# Side-chain substitutions in a nanobody against a Rap1a domain protein

The target is a Rap1a immunity protein domain-containing protein from Alcaligenaceae.

Target sequence: MMKKHITLLCQALASATVSAQQAPAATTTEKFVTTCANTANVAAQNFCHGYGQGVYETYLVTRHPKNAPDFICAQTATLTRQQHIDNFIKWSAAHPQFKQASASDTILRYLGETFPCKR

The binder is a 123-residue nanobody (VHH).

Starting sequence: DVQLVESGGGLVQPGGSLRLSCVASGFTVKDWGTGWVRQAPGKGLEWVSYITFSGNTRYADSVEGRFAISRDNAKNTLYLQMNRLKPEDTAVYYCAKEYNSVLAAYLGLFKIAGQGTQVTVSS

Modelled complex:
């Protein structure tokens, strides 16, 4: 009980101080692709995998059966995360209109086009 | 400098058909998702249909099976074929461009830029 209350107070104070700062610029599709293409750089690869997973998990928590139904019906067993990243890099090169768009948005477009829901 | 010019509205009896057109400029319908929204008298905007940049289509439940969205990329033009029209379909119809957000597009949130075209369905 005591640890939980102390943790919540610390998080609330940290949130208040962060909210006074300017948000950093969003990662563009071009920047994300360049980062992911650096296969010899471990930090770049960790960022690439973490970013992609975070985008997909955020998509999942935004869904609602009626008010925001799924538009991505991906099956995990069909491709690994690295295979998705490799396919996304190829896919994004074929769609230059999204080069300067947010990488998070372009990733969701790739997934929705590649793994559409039946209807 | 996005411009959307709707046309093809009119008065039609229940069960009739209309075809709406929308000429786009300032972007290409081949590269960006577009759609139709409508506003019935005294009501808010209602999403009707969406065609993705790749040509996949979606419809609101109230119009699915009766309405068909399409486009002509060479003319940079969007269409809405409306069949088996009902009095409840009476509205100003706007064509619209997606925002730079696929999440918004799949929620039916679109950028309106034109005057719309009136569709009236009555006996």
């Amino acid at each position: 009980m005591m640890k939980k209350h102390i943790t919540l107070l610390c998080q609330a104070l940290a949130s208040a101080t962060v909210s006074a700062q300017q948000a950093p610029a969003a990662t563009t599709t071009e920047k994300f692709v360049t980062t992911c293409a650096n296969t010899a750089n471990v930090a770049a690869q960790n960022f690439c995998h973490g970013y992609g997973q975070g985008v997909y998990e955020t998509y999942l928590v935004t869904r609602h059966p009626k008010n925001a139904p799924d538009f991505i019906c991906a099956q995990t067993a069909t491709l690994t995360r690295q295979q998705h990243i490799d396919n996304f890099i190829k896919w994004s090169a074929a769609h230059p209109q999204f080069k300067q768009a947010s990488a998070s948005d372009t990733i969701l477009r790739y997934l929705g086009e590649t793994f559409p829901c039946k209807r | 400098d996005v411009q959307l010019v709707e046309s093809g509205g009119g008065l039609v009896q229940p069960g009739g058909s209309l075809r709406l057109s929308c000429v786009a400029s300032g972007f290409t319908v081949k590269d960006w998702g577009t759609g139709w929204v409508r506003q019935a008298p005294g009501k808010g905007l209602e999403w009707v249909s969406y065609i993705t940049f790749s040509g996949n289509t979606r419809y609101a439940d109230s119009v699915e099976g009766r309405f068909a969205i399409s486009r002509d990329n060479a003319k940079n033009t969007l269409y809405l074929q409306m069949n088996r029209l009902k009095p409840e379909d009476t509205a100003v119809y706007y064509c619209a461009k997606e925002y730079n957000s696929v999440l918004a597009a799949y929620l039916g949130l679109f950028k309106i830029a034109g005057q719309g075209t009136q569709v009236t369905v009555s006996s």

The site on the target spans helices and loops. The helices supply aromatic and hydrophobic residues such as Y59, W91, F98 and L108, along with the charged D105, R109 and E113. The loops include A68, F71, H95, P116 and R119. Residues are numbered sequentially along each chain, not by an antibody scheme.

All structures and binding effects here are computed predictions, not measurements. Each variant carries one substitution in the binder and is compared with the parent, the best design up to that point.

## 1. L107W

Does the L107W variant bind the target more tightly than the parent does?

Result: No, it is predicted to bind less tightly. Leucine and tryptophan both rest against target A68, so the larger ring finds no new partner. Binder R58 also comes close to target R119, and repulsion between these positive charges may contribute.

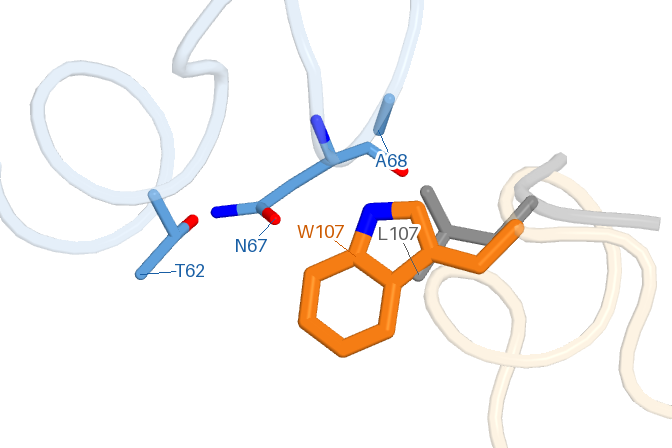
L107W near target T62, N67 and A68, with the old side chain gray, the new one orange and target residues blue. The close-ups each come from a single predicted structure, whose polar contacts are dashed; the discussion ignores those that don't recur across predictions.

## 2. S101D

Is S101D positive, negative or null for affinity?

Result: Strongly negative, by prediction. Serine only grazes target D105 and R109, and the aspartate variant cannot be placed on the target with confidence. A negative charge beside target D105 may be unfavorable, but there is no reliable structure to confirm this.

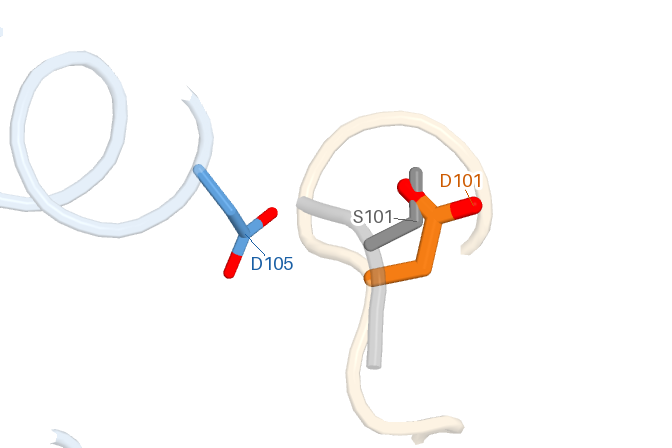
S101D beside target D105.

## 3. F53Y

Would F53Y hurt how this binder sticks to the target?

Result: Yes, it is predicted to hurt badly. Phenylalanine nestles against target W91, H95, F98 and E113, whereas tyrosine keeps only H95 and F98. The added hydroxyl probably fits poorly in this largely aromatic pocket.

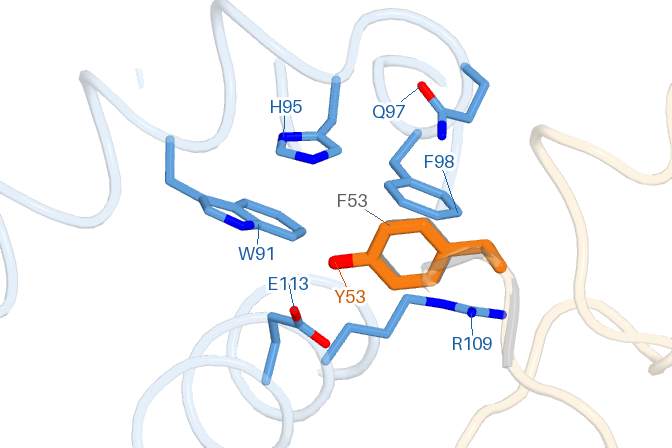
F53Y among target W91, H95, F98 and E113.

## 4. N56R

Does the N56R variant bind more tightly than the parent?

Result: Yes, tighter binding is predicted. Asparagine hardly reaches target E113. The longer, positively charged arginine forms a salt bridge with it and lies against both E113 and target P116, which plausibly explains the gain. N56R is carried forward.

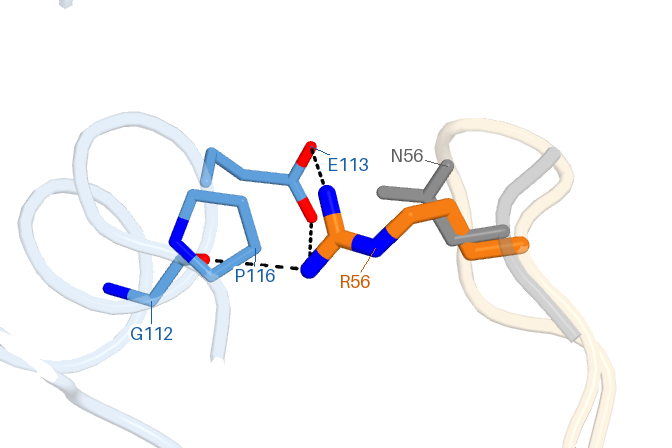
N56R with target G112, E113 and P116.

## 5. L107Q

How does L107Q rate for affinity: positive, negative or null?

Result: Positive, as modelled. Glutamine touches target A68 just as leucine does, so the contacts do not explain the improvement. A flexible polar side chain may suit this spot better than a hydrophobic one. L107Q joins N56R in the parent.

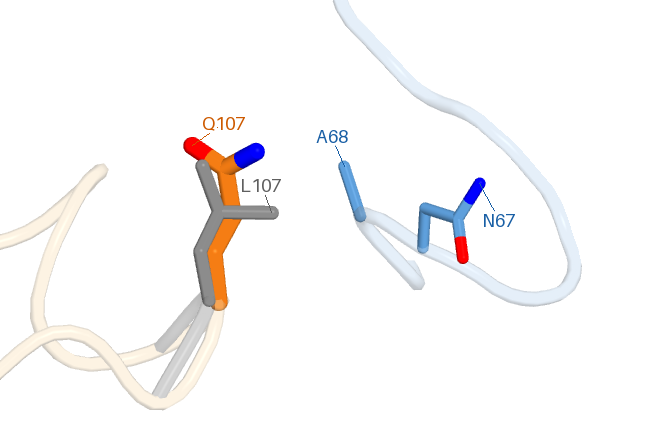
L107Q beside target N67 and A68.

## 6. Y106K

Would Y106K weaken the binder's hold on the target?

Result: Yes, a large loss is expected. Lysine still meets target F71, but cannot offer the ring-to-ring packing that tyrosine can. Binder V102 also stops packing against target D105 and L108, suggesting that the tyrosine helps seat the surrounding loop.

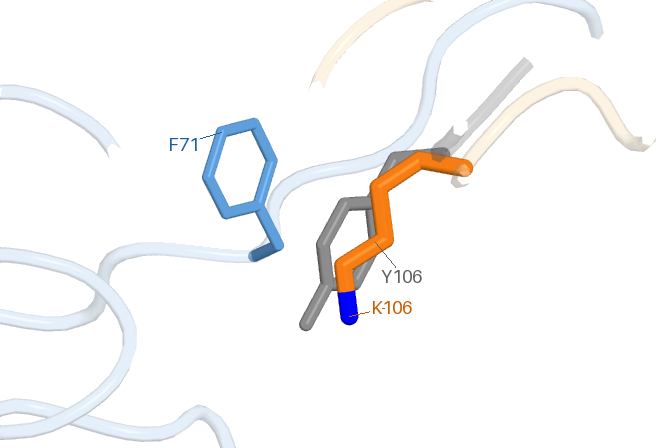
Y106K next to target F71.

## 7. A104L

Does the A104L variant hold the target more tightly than the parent does?

Result: Yes, it is computed to bind more tightly. Neither alanine nor leucine makes a lasting contact with the target, so direct contacts offer no explanation. An effect on the binder's own loop is possible. A104L is kept alongside N56R and L107Q.

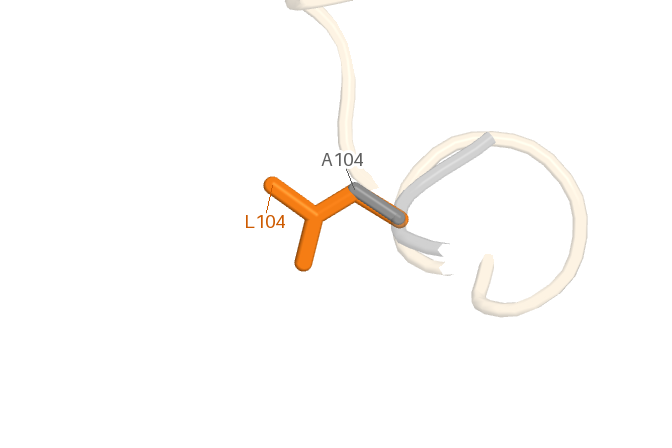
A104L, with no target residue close enough to be drawn.

## 8. Q107W

Is Q107W positive, negative or null for affinity?

Result: Negative, and the predicted loss is large. Glutamine sits against target A68, while tryptophan lies against target R63 and H64 instead. Binder L103 picks up target Y59, but binder V102 loses target L108. Tryptophan has now fared poorly here in two different parents, suggesting that its bulk is hard to accommodate.

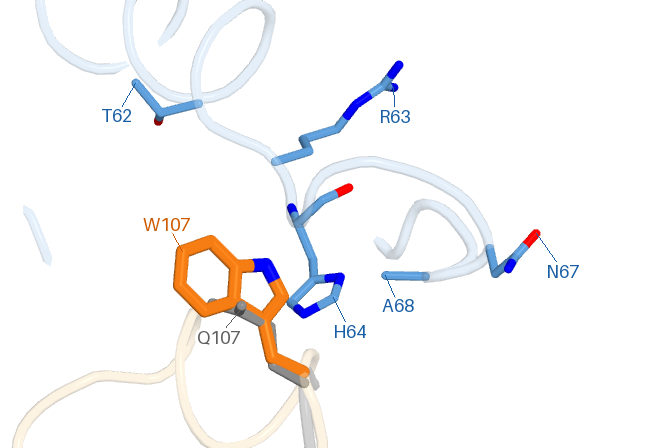
Q107W near target R63, H64 and A68.

## 9. L103I

Would L103I hurt how the binder sticks?

Result: No, no real effect is predicted. Isoleucine preserves leucine's contacts with target F71 and L108. This hydrophobic patch seems to accept different branching in a side chain of the same size. The parent keeps leucine.

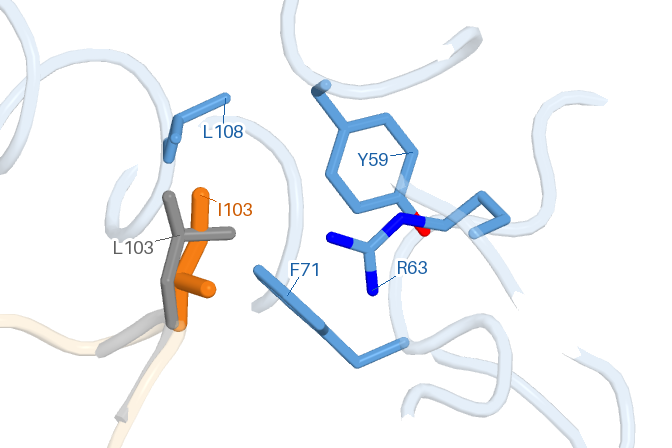
L103I with target Y59, R63, F71 and L108.

## 10. N100K

Does the N100K variant bind more tightly than the parent?

Result: No, weaker binding is predicted. Asparagine and lysine both merely brush target D105, and lysine forms no salt bridge despite its opposite charge. The contacts leave the loss unexplained, although the positive charge of nearby target R109 could play a part.

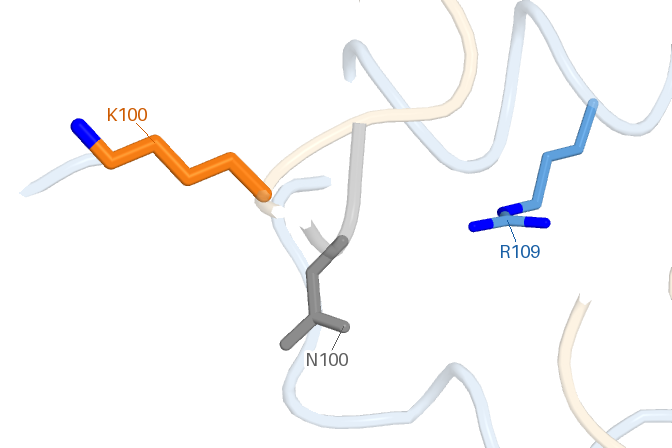
N100K near target R109.

## 11. E98D

How does E98D rate for affinity: positive, negative or null?

Result: Strongly negative, as computed. Both glutamate and aspartate form a salt bridge with target R109, so the pairing alone does not account for the difference. Aspartate is one carbon shorter and may reach the arginine only with poorer geometry.

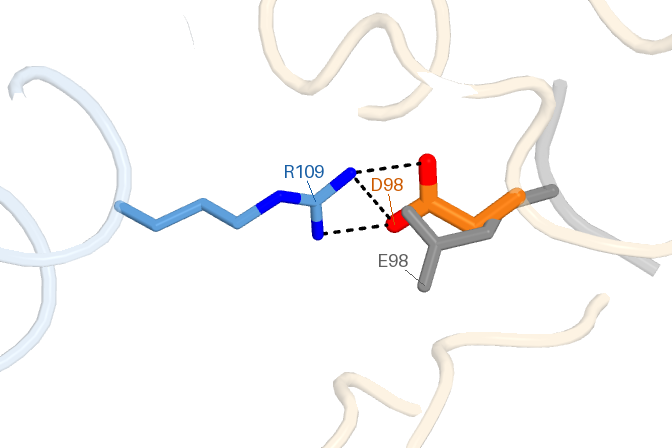
E98D beside target R109.

## 12. E98K

Would E98K hurt the binder's grip on the target?

Result: Yes, it is predicted to hurt greatly. Lysine puts a positive charge where glutamate pairs with target R109, and no dependable bound arrangement emerges. Attraction probably turns into repulsion. Together with E98D, this suggests that the position needs both negative charge and sufficient reach.

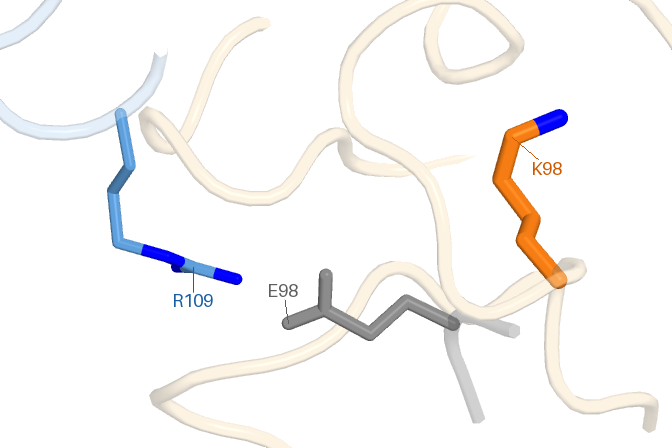
E98K beside target R109.

## 13. W32S

Does the W32S variant bind the target more tightly than the parent does?

Result: No, it is predicted to bind about as tightly. Tryptophan leans on target F98, whereas serine has no consistent target partner. The backbone hydrogen bond between binder D31 and target Q97 also disappears. These contacts apparently add little overall. The parent retains tryptophan.

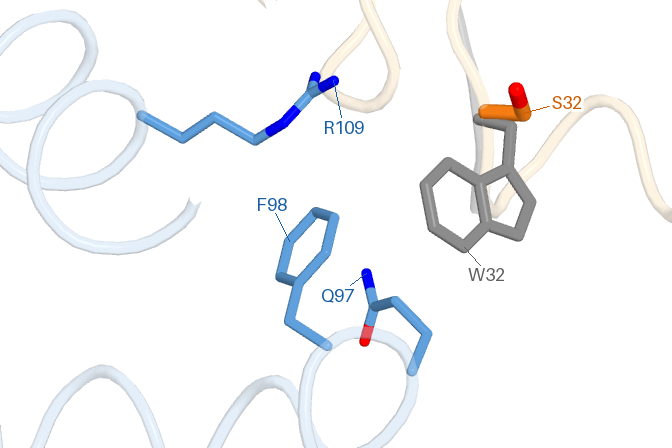
W32S with target Q97, F98 and R109.

## 14. L103W

Is L103W positive, negative or null for affinity?

Result: Negative, by a wide predicted margin. Leucine contacts target F71 and L108. Tryptophan keeps F71, spreads across target Y59, T62, R63 and A68, and hydrogen bonds to T62, but gives up L108. Since isoleucine is tolerated, a compact fit against F71 and L108 seems to matter more than a wider footprint.

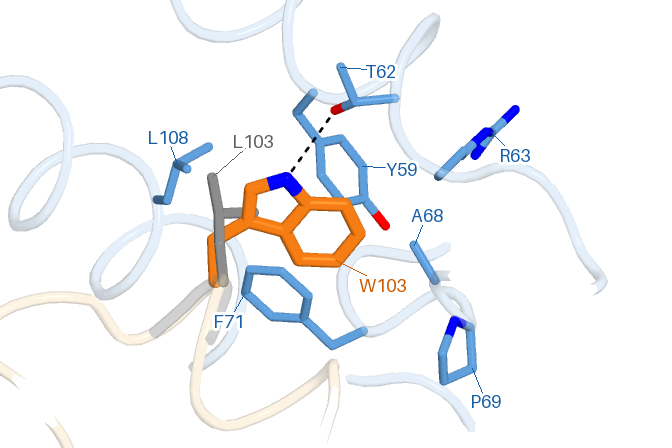
L103W among target Y59, T62, R63, A68, F71 and L108.

## 15. Y106L

Would Y106L hurt how this binder sticks to the target?

Result: Yes, much weaker binding is expected. Like tyrosine, leucine touches target F71, but binder L103 loses that same residue and binder Q107 loses target A68. Lysine and leucine here both disturb neighboring contacts, so the loop may depend on tyrosine's shape, which hydrophobicity alone does not replace.

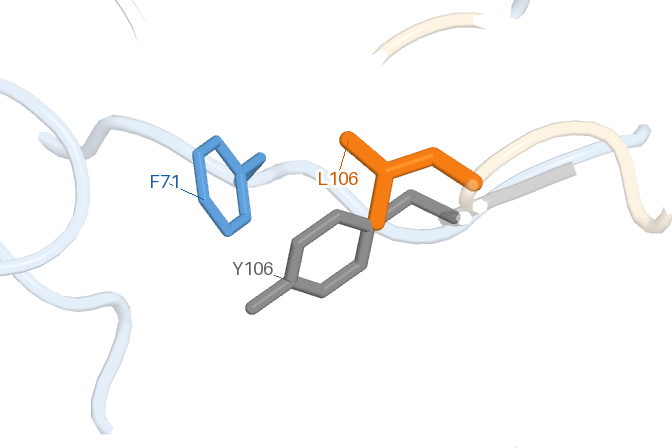
Y106L next to target F71.

## 16. S101Y

Does the S101Y variant bind more tightly than the parent?

Result: No, less tightly, as modelled. Where serine only skims target D105 and R109, tyrosine presses against target F71, L108, R109, G112 and E113. It also makes a hydrogen bond to E113 and a backbone hydrogen bond to D105.

The surrounding interface rearranges. Binder W32, N100 and A105 gain contacts with target Q97, D105 and F71, respectively. However, binder V102 loses target F71 and R109, and binder L103 also loses F71. The tyrosine appears to win its place by displacing more useful packing.

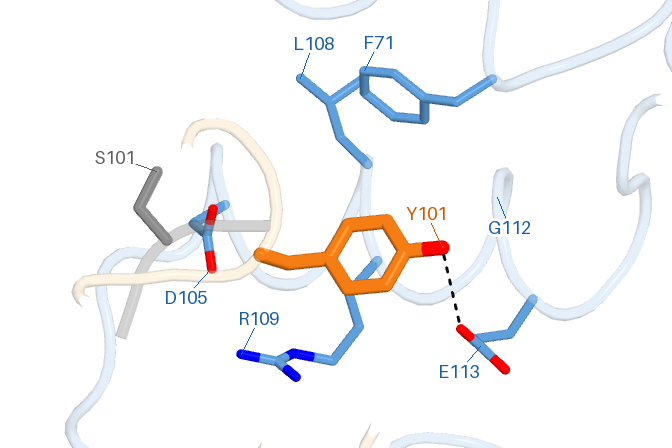
S101Y, with the old binder laid onto the new pose, near target F71, D105, L108, R109, G112 and E113.

## 17. S101G

How does S101G rate for affinity: positive, negative or null?

Result: Negative, by prediction. Glycine has the same marginal contact with target D105 and R109 as serine, so the contacts reveal no cause. Glycine may make the loop too flexible. With aspartate and tyrosine also disfavored, a small, uncharged side chain seems to suit this position.

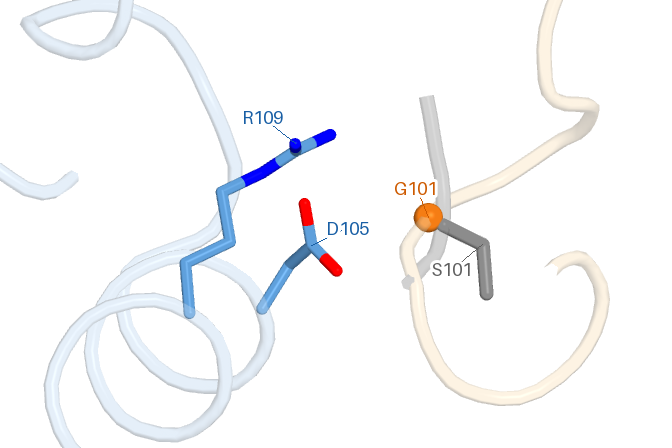
S101G near target D105 and R109.

## 18. V102F

Would V102F weaken the binder's hold on the target?

Result: Yes, the predicted loss is large. Valine fits against target F71, D105, L108 and R109. Phenylalanine preserves the backbone hydrogen bond to D105 and most of the packing, but no longer packs against D105 itself. Elsewhere, binder W32 gains contact with target Q97. The ring is probably too large for the space that valine fills.

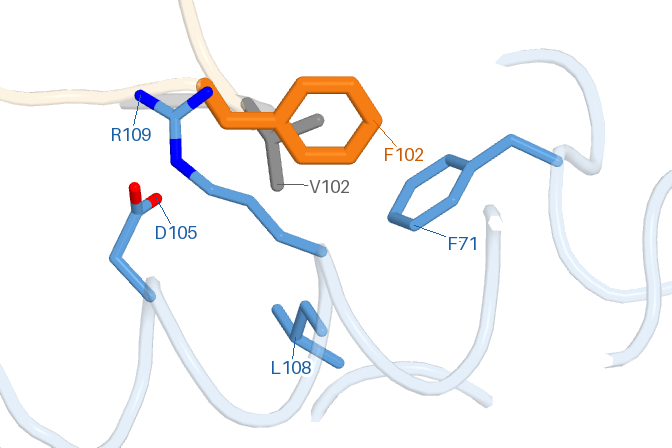
V102F among target F71, D105, L108 and R109.

## The resulting design

The best design overall carries N56R, A104L and L107Q. It is predicted to bind far better than the starting nanobody, and its interface is modelled with confidence.

Final sequence: DVQLVESGGGLVQPGGSLRLSCVASGFTVKDWGTGWVRQAPGKGLEWVSYITFSGRTRYADSVEGRFAISRDNAKNTLYLQMNRLKPEDTAVYYCAKEYNSVLLAYQGLFKIAGQGTQVTVSS

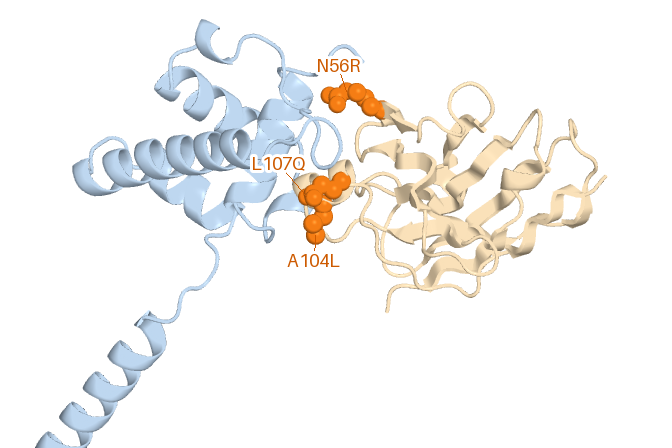
The whole final complex, with the target pale blue, the binder pale orange and the side chains that differ from the start as orange spheres.

## What this target wants from a binder

The predictions favor compact hydrophobic side chains against target F71 and L108: valine at binder position 102 and leucine or isoleucine at 103, with binder Y106 also meeting F71. At binder position 53, they favor phenylalanine for the pocket formed by target W91, H95 and F98.

Charged partners appear to need both the opposite sign and enough length, as binder E98 provides for target R109 and binder R56 for target E113. Elsewhere in the binder, the preferred residues among those tried are asparagine at 100, serine at 101, leucine at 104 and glutamine at 107, although direct contacts explain little of this. Position 32 accepts either tryptophan or serine.

The predictions argue against large aromatic rings at binder positions 101, 102, 103 and 107, and against an added hydroxyl at 53. They also disfavor lysine at 100, aspartate or glycine at 101, lysine or leucine at 106, and a shorter or oppositely charged side chain at 98. Throughout these variants, new contacts never make up for disturbed packing at binder V102 and L103.